Student: How can a helical minibinder grip a surface that mixes leucines and aromatic rings with arginines and histidines? The target is a HEPN domain-containing protein from Pseudomonadota.

Target sequence: MAYTLDLQNAARRHLRAAATLYAATGAGAQPGCKVVAGYLFGLAGELAVKQMMRDSGMRPLSPERRRDDPFYAHFPELKRLLLDQISGRRAGQLRAVAQSGRIFRQWHTDMRYAPSIEVPEARVEEWKADANELVNQMGAP

Starting binder: SDDESDADEEELKQALEKLKEVLNEMFGDDGFFFDFEALLSSESLEEQLEALLDQLEEQEFKLIDAAFGS

Predicted starting complex, target first:
Amino acid sequence: MAYTLDLQNAARRHLRAAATLYAATGAGAQPGCKVVAGYLFGLAGELAVKQMMRDSGMRPLSPERRRDDPFYAHFPELKRLLLDQISGRRAGQLRAVAQSGRIFRQWHTDMRYAPSIEVPEARVEEWKADANELVNQMGAP
Amino acid sequence: SDDESDADEEELKQALEKLKEVLNEMFGDDGFFFDFEALLSSESLEEQLEALLDQLEEQEFKLIDAAFGS
């Protein structure tokens, strides 16, 4: 069955999954579940930003330019590429995200290889707040 | 590694199992499928976790492809 794509619902599902892992209890569940939750918070945030980009009328670049395309980037590169290409009715929201030094600070896909002790719980909590903020922005008209 | 305890391995195992539960609950309803059988039992738990997270990363770009009809 081919899935019906809905970036907004995907962002919300990633956020819910991250929150579930973040709250996990029981012997041995933490800190490993919090690290994975941190990764999922980042993906939820990225999907929320990419939905806002789509709502703003932005479109992907040609396949030859994929390396320069914010739709196919992760934090932190997503912010840099987005800033160069912002357009449309959500431009103010997107610029605020792209210029933020706080949103998803130090998040990167390589974190999934890091031992749990190298990803502090306080950092994951910051990413949780960032993901919630972006998903809320995504859903506002 | 020789520096890891049985408690550390149990921690990673529980994280992997919890992640599988969450993925099945959330993404199965939307037709997303993760290949849990492709996770090789001979790989370390860390490698299995990394592989599952790699599948999540790949799904993001597939979502973008589908959103724009490419």
């Amino acid at each position: 069955m081919a899935y019906t794509l809905d970036l907004q619902n995907a962002a919300r599902r990633h956020l819910r999954a991250a929150a579930t892992l973040y709250a996990a209890t029981g012997a041995g569940a933490q800190p490993g579940c919090k690290v994975v939750a941190g990764y999922l918070f980042g993906l939820a945030g990225e999907l929320a930003v990419k939905q806002m980009m789509r709502d703003s009328g932005m479109r992907p670049l040609s396949p030859e330019r994929r390396r320069d395309d914010p739709f196919y980037a992760h934090f932190p590169e997503l912010k840099r590429l987005l800033l160069d290409q912002i357009s449309g009715r959500r431009a103010g929201q997107l610029r605020a995200v792209a210029q933020s030094g706080r949103i998803f600070r130090q998040w990167h896909t390589d974190m999934r290889y890091a031992p749990s002790i190298e990803v502090p719980e306080a950092r994951v909590e910051e990413w949780k707040a960032d993901a919630n903020e972006l998903v809320n922005q995504m859903g506002a008209p | 590694s020789d520096d890891e305890s049985d408690a550390d391995e149990e921690e990673l195992k529980q994280a992997l199992e919890k992640l599988k539960e969450v993925l099945n609950e959330m993404f199965g309803d939307d037709g997303f499928f993760f290949d849990f059988e492709a996770l090789l039992s001979s790989e370390s738990l860390e490698e299995q976790l990394e592989a599952l997270l790699d599948q999540l990363e790949e799904q993001e770009f597939k979502l973008i492809d589908a959103a724009f009809g490419s």

Tutor: It has to cover the greasy patches while giving nearby polar groups suitable partners. Every structure and outcome here is computed, with no experimental confirmation.

Student: Each round modifies the current lead, initially the starting binder. Is predicted binding preserved, improved, or reduced following Q14M and I64F?

Tutor: Reduced. Binder Q14, in helix 1, has no steady contact, while I64, in helix 3, nestles among target L7, K50, F71 and Y72. A phenyl ring may crowd that spot, but the variant cannot be placed reliably.

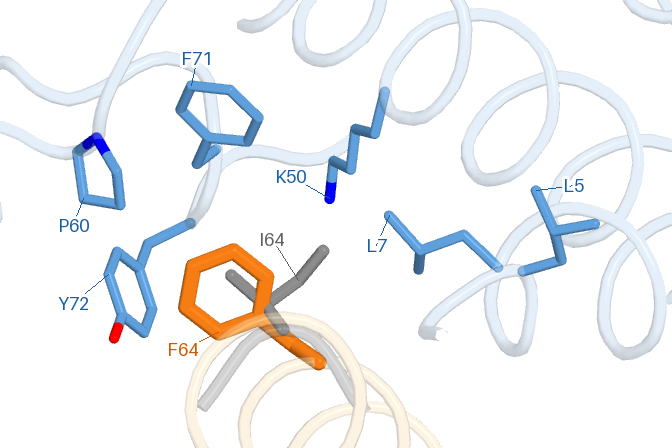
I64F beside target L7, K50, F71 and Y72, with the old side chain gray, the new one orange and target residues blue. The close-ups each come from a single predicted structure, whose polar contacts are dashed; some don't hold up in repeat predictions, and the text doesn't count them.

Student: Should I expect F61Y, K62V, I64P and A67K to leave binding intact, or change it?

Tutor: Expect a large change for the worse, with no dependable binding geometry. Proline at binder position 64 could disrupt helix 3, and lysine at 67 would bring positive charge near target R54.

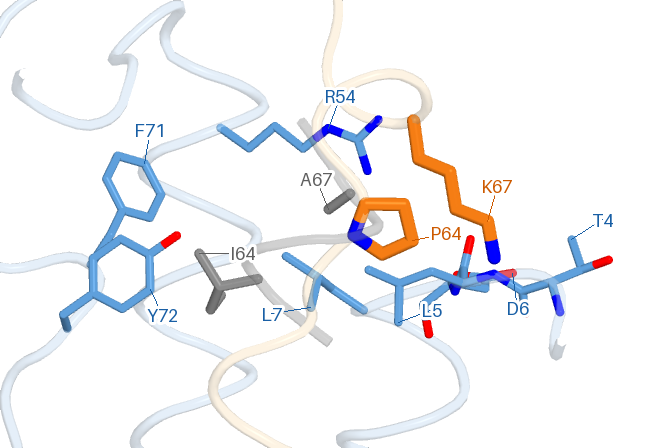
I64P and A67K overlaid on the earlier pose, near target L7, R54, F71 and Y72.

Student: Do D30E, F32L, L53M and E60M reduce affinity?

Tutor: No, predicted affinity seems steady, so the lead stays. Binder E30 keeps the salt bridge to target R13, and M53 adds target V35 and V36. Binder M60 removes a negative charge near target E46 but gives up the salt bridge to target K50. Gains and losses may cancel.

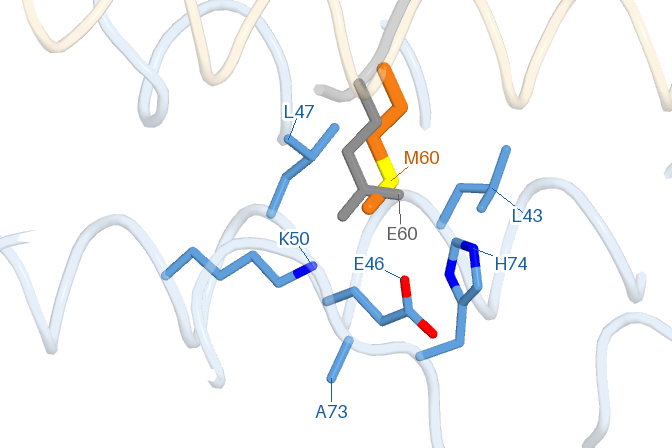
E60M among target L43, E46, L47 and K50.

Student: Do L63A and F68L compromise binding relative to the current lead?

Tutor: Yes, they are predicted to. Binder L63 rests against target L5 and L47, whereas alanine only grazes target L7. Leucine at binder position 68 retains target R54, P60 and F71 but loses R59. Both smaller side chains probably bury less surface.

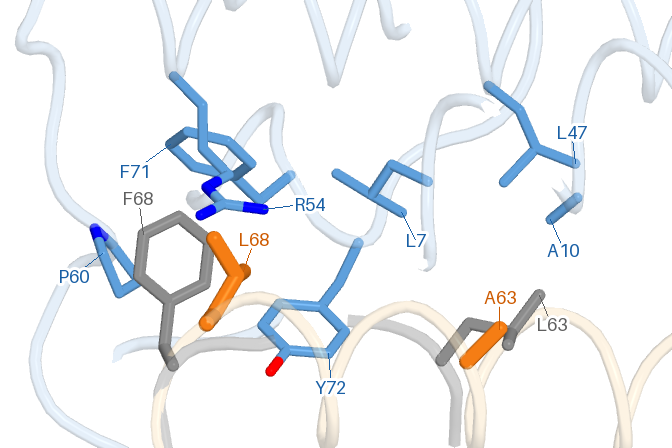
F68L and L63A near target L7, L47, R54, P60 and F71.

Student: Is binding preserved, improved, or reduced following E50R and L56R?

Tutor: Greatly reduced, in the prediction, and no credible complex emerges. Binder E50 lies against target Y113, and L56 against target L40. The arginines would put positive charge near target R112 and on a hydrophobic patch, both plausibly costly.

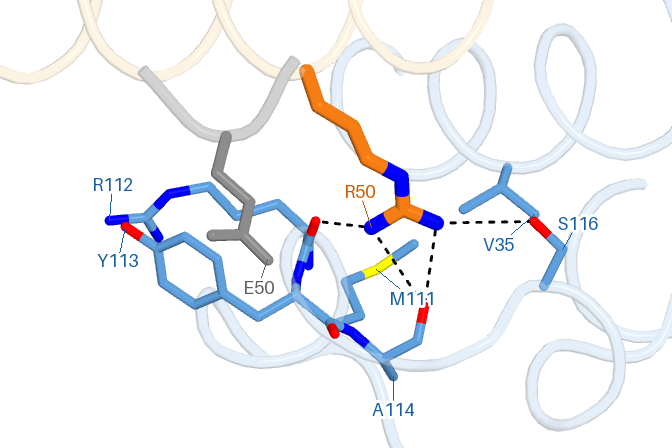
E50R near target R112, Y113 and S116.

Student: Should I expect Q14E, L53I, L56Y and F68Y to leave binding intact?

Tutor: No, expect it to be far worse. Binder L53 meets target Y39 and R112, a helical turn from binder L56. A branched isoleucine and a bulky tyrosine may fit poorly where those leucines sit, though the new contacts are too uncertain to tell.

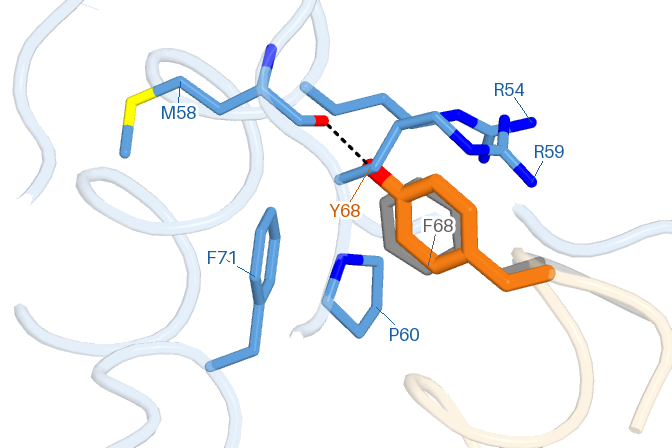
F68Y near target R54, R59, P60 and F71.

Student: Do L49W, L53A, F61T and I64W reduce affinity?

Tutor: Yes, predicted affinity falls sharply, leaving the binder's position unresolved. Tryptophans may overfill the spaces by target V36 and L7, while alanine and threonine offer less surface to target Y39 and Y72.

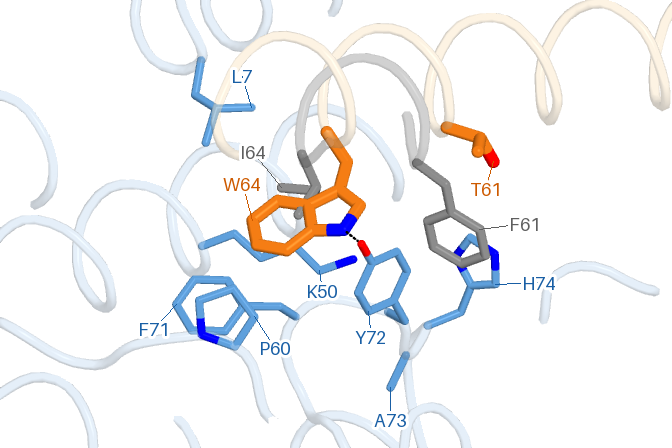
I64W and F61T near target L7, F71, Y72 and H74.

Student: Do D30Y, F33L, D54G and A67P compromise binding?

Tutor: Yes, severely, according to the prediction, which gives no trustworthy arrangement. Binder D30 and D54 form salt bridges with target R13 and R112, respectively. Both charges disappear, and glycine and proline may also destabilize helix 3.

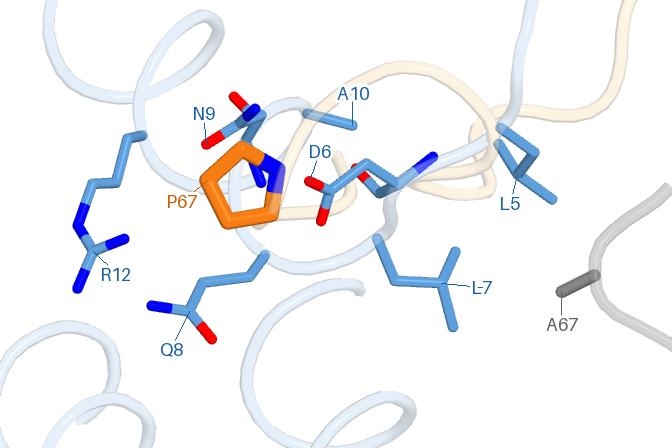
A67P overlaid on the earlier pose, near target L5, D6 and L7.

Student: Is binding preserved, improved, or reduced following E11Q, E57D, F61M and A67V?

Tutor: Improved, as modelled, so all four enter the lead. Binder Q11 hydrogen-bonds to the backbone of target Q30. The shorter binder D57 keeps its salt bridge to target R112 and switches its hydrogen bond from target H74 to Y39. Binder M61 retains target Y72, and V67 lies against target L7 and R54. No single substitution can take the credit.

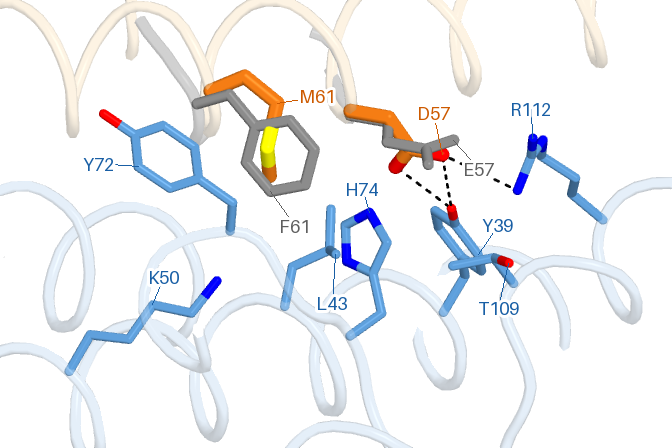
E57D and F61M among target Y39, Y72, H74 and R112.

Student: Should I expect Q14G, F32I, M61D and F68M to change binding?

Tutor: Yes, expect a change for the worse. Binder G14 only brushes the target loop at G28, and binder I32 makes no steady contact where phenylalanine meets target L5 and H14. Binder D61 loses target Y72, and M68 loses target R59. Thinner packing probably explains it.

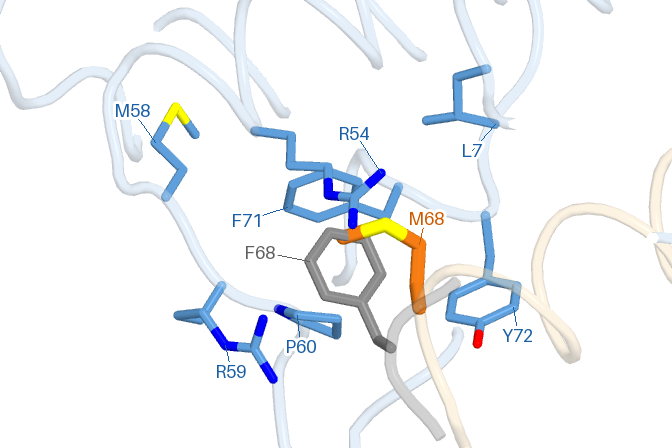
F68M near target R54, R59, P60 and F71.

Student: Do E50L, D57F, M61V and F68V reduce affinity?

Tutor: Yes, computed affinity drops steeply, without a reliable placement. Phenylalanine cannot reproduce binder D57's polar bonds to target Y39 and R112, and the valines may be too short to cover target Y72 and F71.

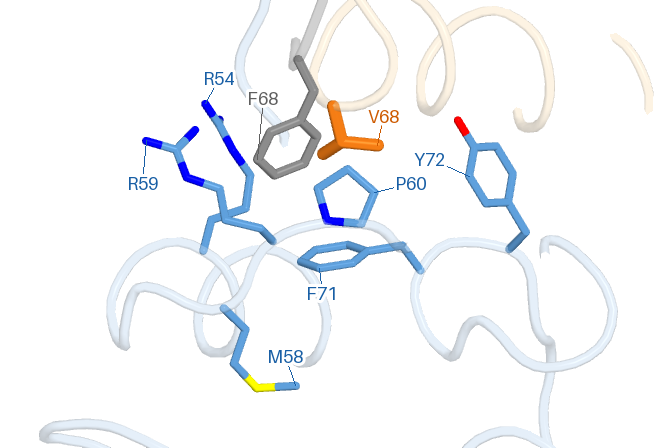
F68V near target R54, P60 and F71.

Student: Do L19K and L49F compromise binding relative to the current lead?

Tutor: Yes, predicted binding is far worse, with no settled geometry. Binder L19 and L49 converge on target V36 from different helices. A charge or a larger ring could upset that hydrophobic junction.

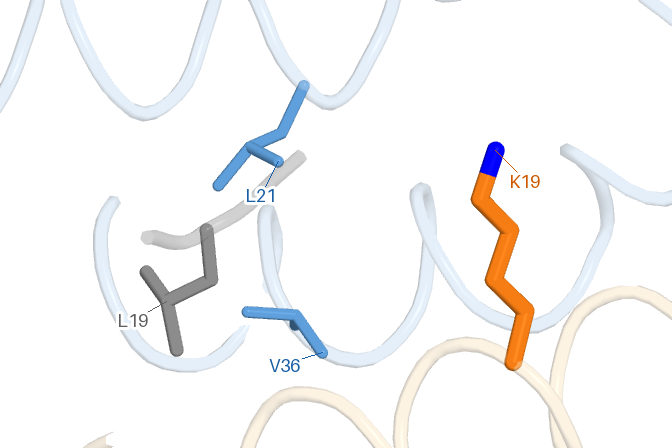
L19K overlaid on the earlier pose, near target L21 and V36.

Student: Is binding preserved, improved, or reduced following D54E and E60D?

Tutor: Predicted binding improves, and both are carried forward. The longer binder E54 keeps the salt bridge to target R112 and adds a hydrogen bond to target Y113. The shorter binder D60 gives up target K50 but escapes the like charge of target E46 and hydrogen-bonds to target H14. Binder L56 also gains target H14 and L43. With the charges unchanged, reach seems to matter.

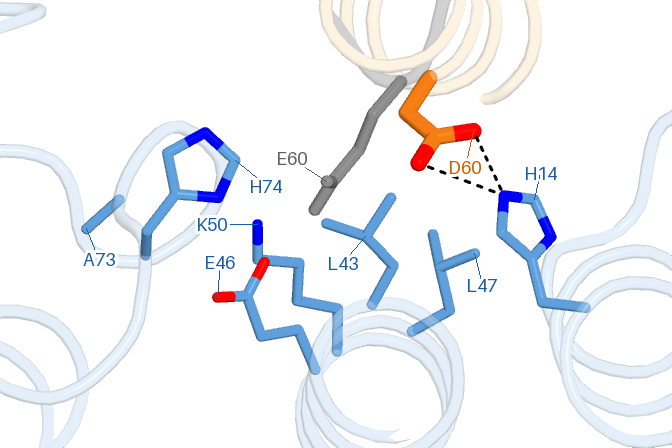
E60D among target H14, E46, L47 and K50.

Student: Should I expect Q14M, L56R, D60G and F68N to leave binding intact?

Tutor: No, expect a large loss, and no well-defined complex. Arginine at binder position 56 would face target L40 and L43, glycine removes the side chain that bonds to target H14, and asparagine removes the ring against target F71. Any could contribute.

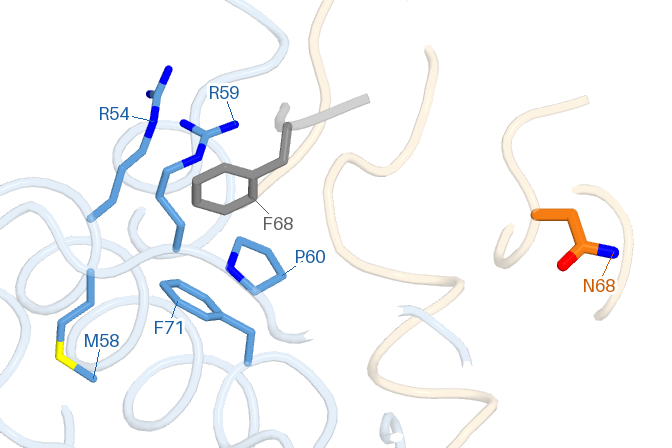
F68N overlaid on the earlier pose, near target R54, P60 and F71.

Student: Do E10R, E25Q, F32I and S70Q reduce affinity?

Tutor: No, predicted affinity seems to increase, and this becomes the current lead. Binder M26 gains target T20, and Q70 skims target P60, L61 and Y72. The other new side chains touch the target lightly at most, so the contacts don't really explain the gain.

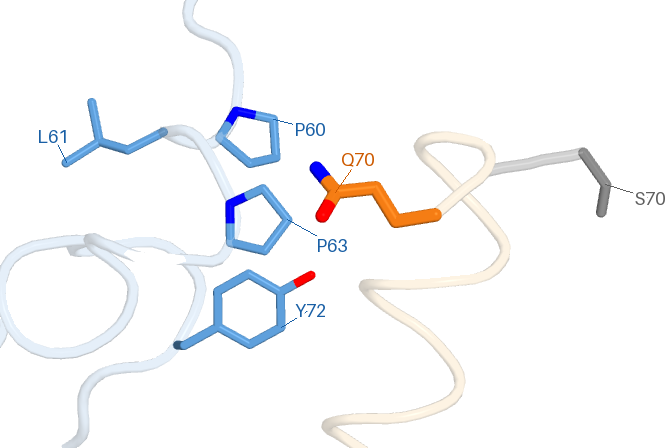
S70Q near target P60, L61 and Y72, with the old binder overlaid on the new pose.

Student: Do Q14G, D30A, L49I and L56I compromise binding?

Tutor: Yes, modelled binding weakens. Binder G14 loses a hydrogen bond to target A27's backbone, and A30 loses the salt bridge to target R13. Binder I49 scarcely reaches target V36, while I56 keeps target L40 but loses H14 and L43. Isoleucine branches closer to the backbone than leucine, which may limit its reach.

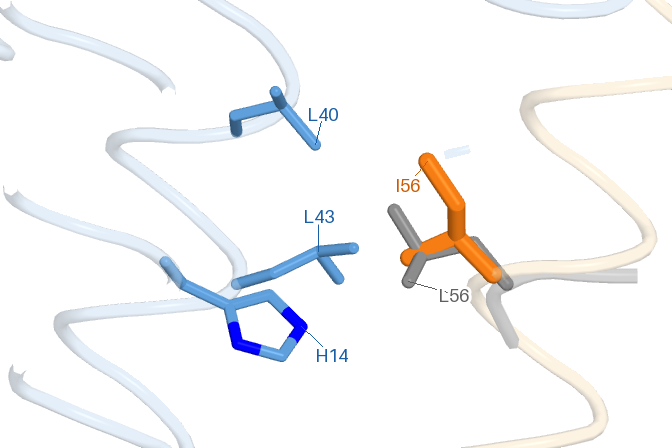
L56I beside target H14, L40 and L43.

Student: Is binding preserved, improved, or reduced following Q11M, F27H, L53F and M61L?

Tutor: Greatly reduced, by prediction, with the placement in doubt. Phenylalanine at binder position 53 may crowd target Y39 and R112, and histidine at binder position 27 offers a more polar face to target R13 and H14. Neither is tested alone.

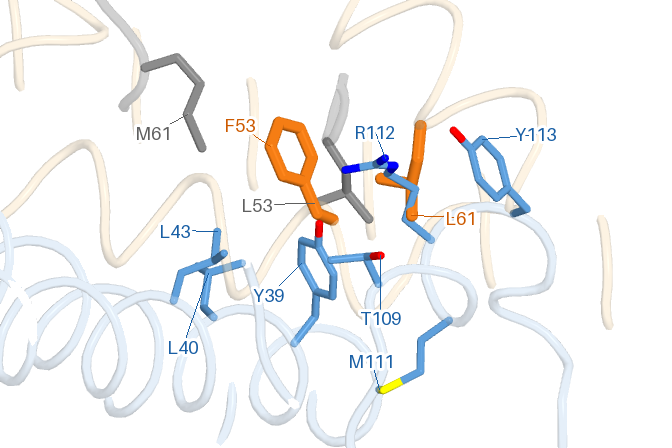
L53F and M61L overlaid on the earlier pose, with target Y39, L40 and R112.

Student: Should I expect Q11N, Q14G, D30A and M61D to leave binding intact, or change it?

Tutor: Expect it to stay about intact, so the lead is unchanged. Binder N11 and G14 only graze the target around G28, and A30 again loses its salt bridge. Binder D61 keeps target Y72 this time, and D57 adds packing against target Y39. Tolerance of Q14G and D30A here points toward the isoleucines in round 16, though the accompanying substitutions could be compensating.

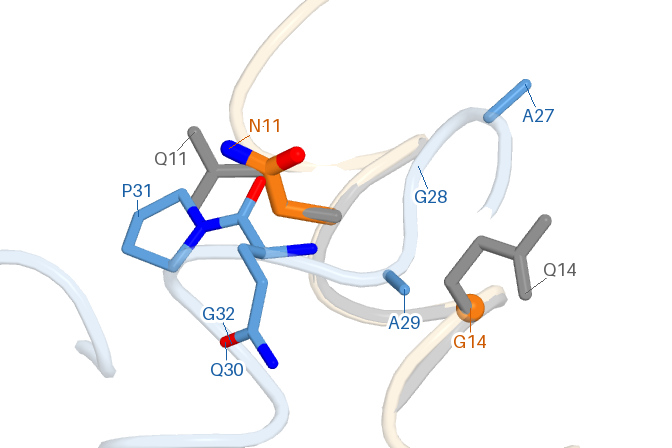
Q11N and Q14G near target A27, G28, Q30 and P31.

Student: Which design comes out best overall?

Tutor: The lead from round 15, predicted to bind far better than the start. It carries E10R, E11Q, E25Q, F32I, D54E, E57D, E60D, F61M, A67V and S70Q.

Its sequence: SDDESDADERQLKQALEKLKEVLNQMFGDDGIFFDFEALLSSESLEEQLEALLEQLDEQDMKLIDAVFGQ

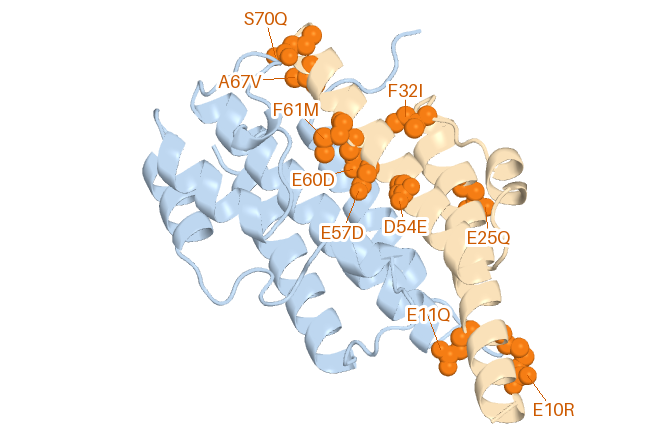
The whole final complex, with the target pale blue, the binder pale orange and side chains that differ from the start as orange spheres.

Student: So what does this target want from a binder?

Tutor: The predictions favor a closely fitted hydrophobic face on helix 3. That means binder leucines at 49 against target V36, at 53 against target Y39, and at 56 against target L40 and L43. Further along, binder L63, I64 and V67 gather around target L7, and binder F68 covers target R54, P60 and F71. Helix 1 adds nonpolar contact through binder L19, V22, M26 and F27.

They also favor acids of suitable length: binder E54 beside target R112, D57 bonding to target Y39 and R112, and D60 bonding to target H14, clear of target E46. Binder positions 11, 14, 30 and 61 appear more forgiving.

The predictions disfavor designs with positive charge at binder positions 19 or 56, proline or glycine in helix 3, aromatic rings at 49, 53, 56 or 64, or smaller side chains at 63 or 68. Because the substitutions come in groups, each of these preferences remains an inference.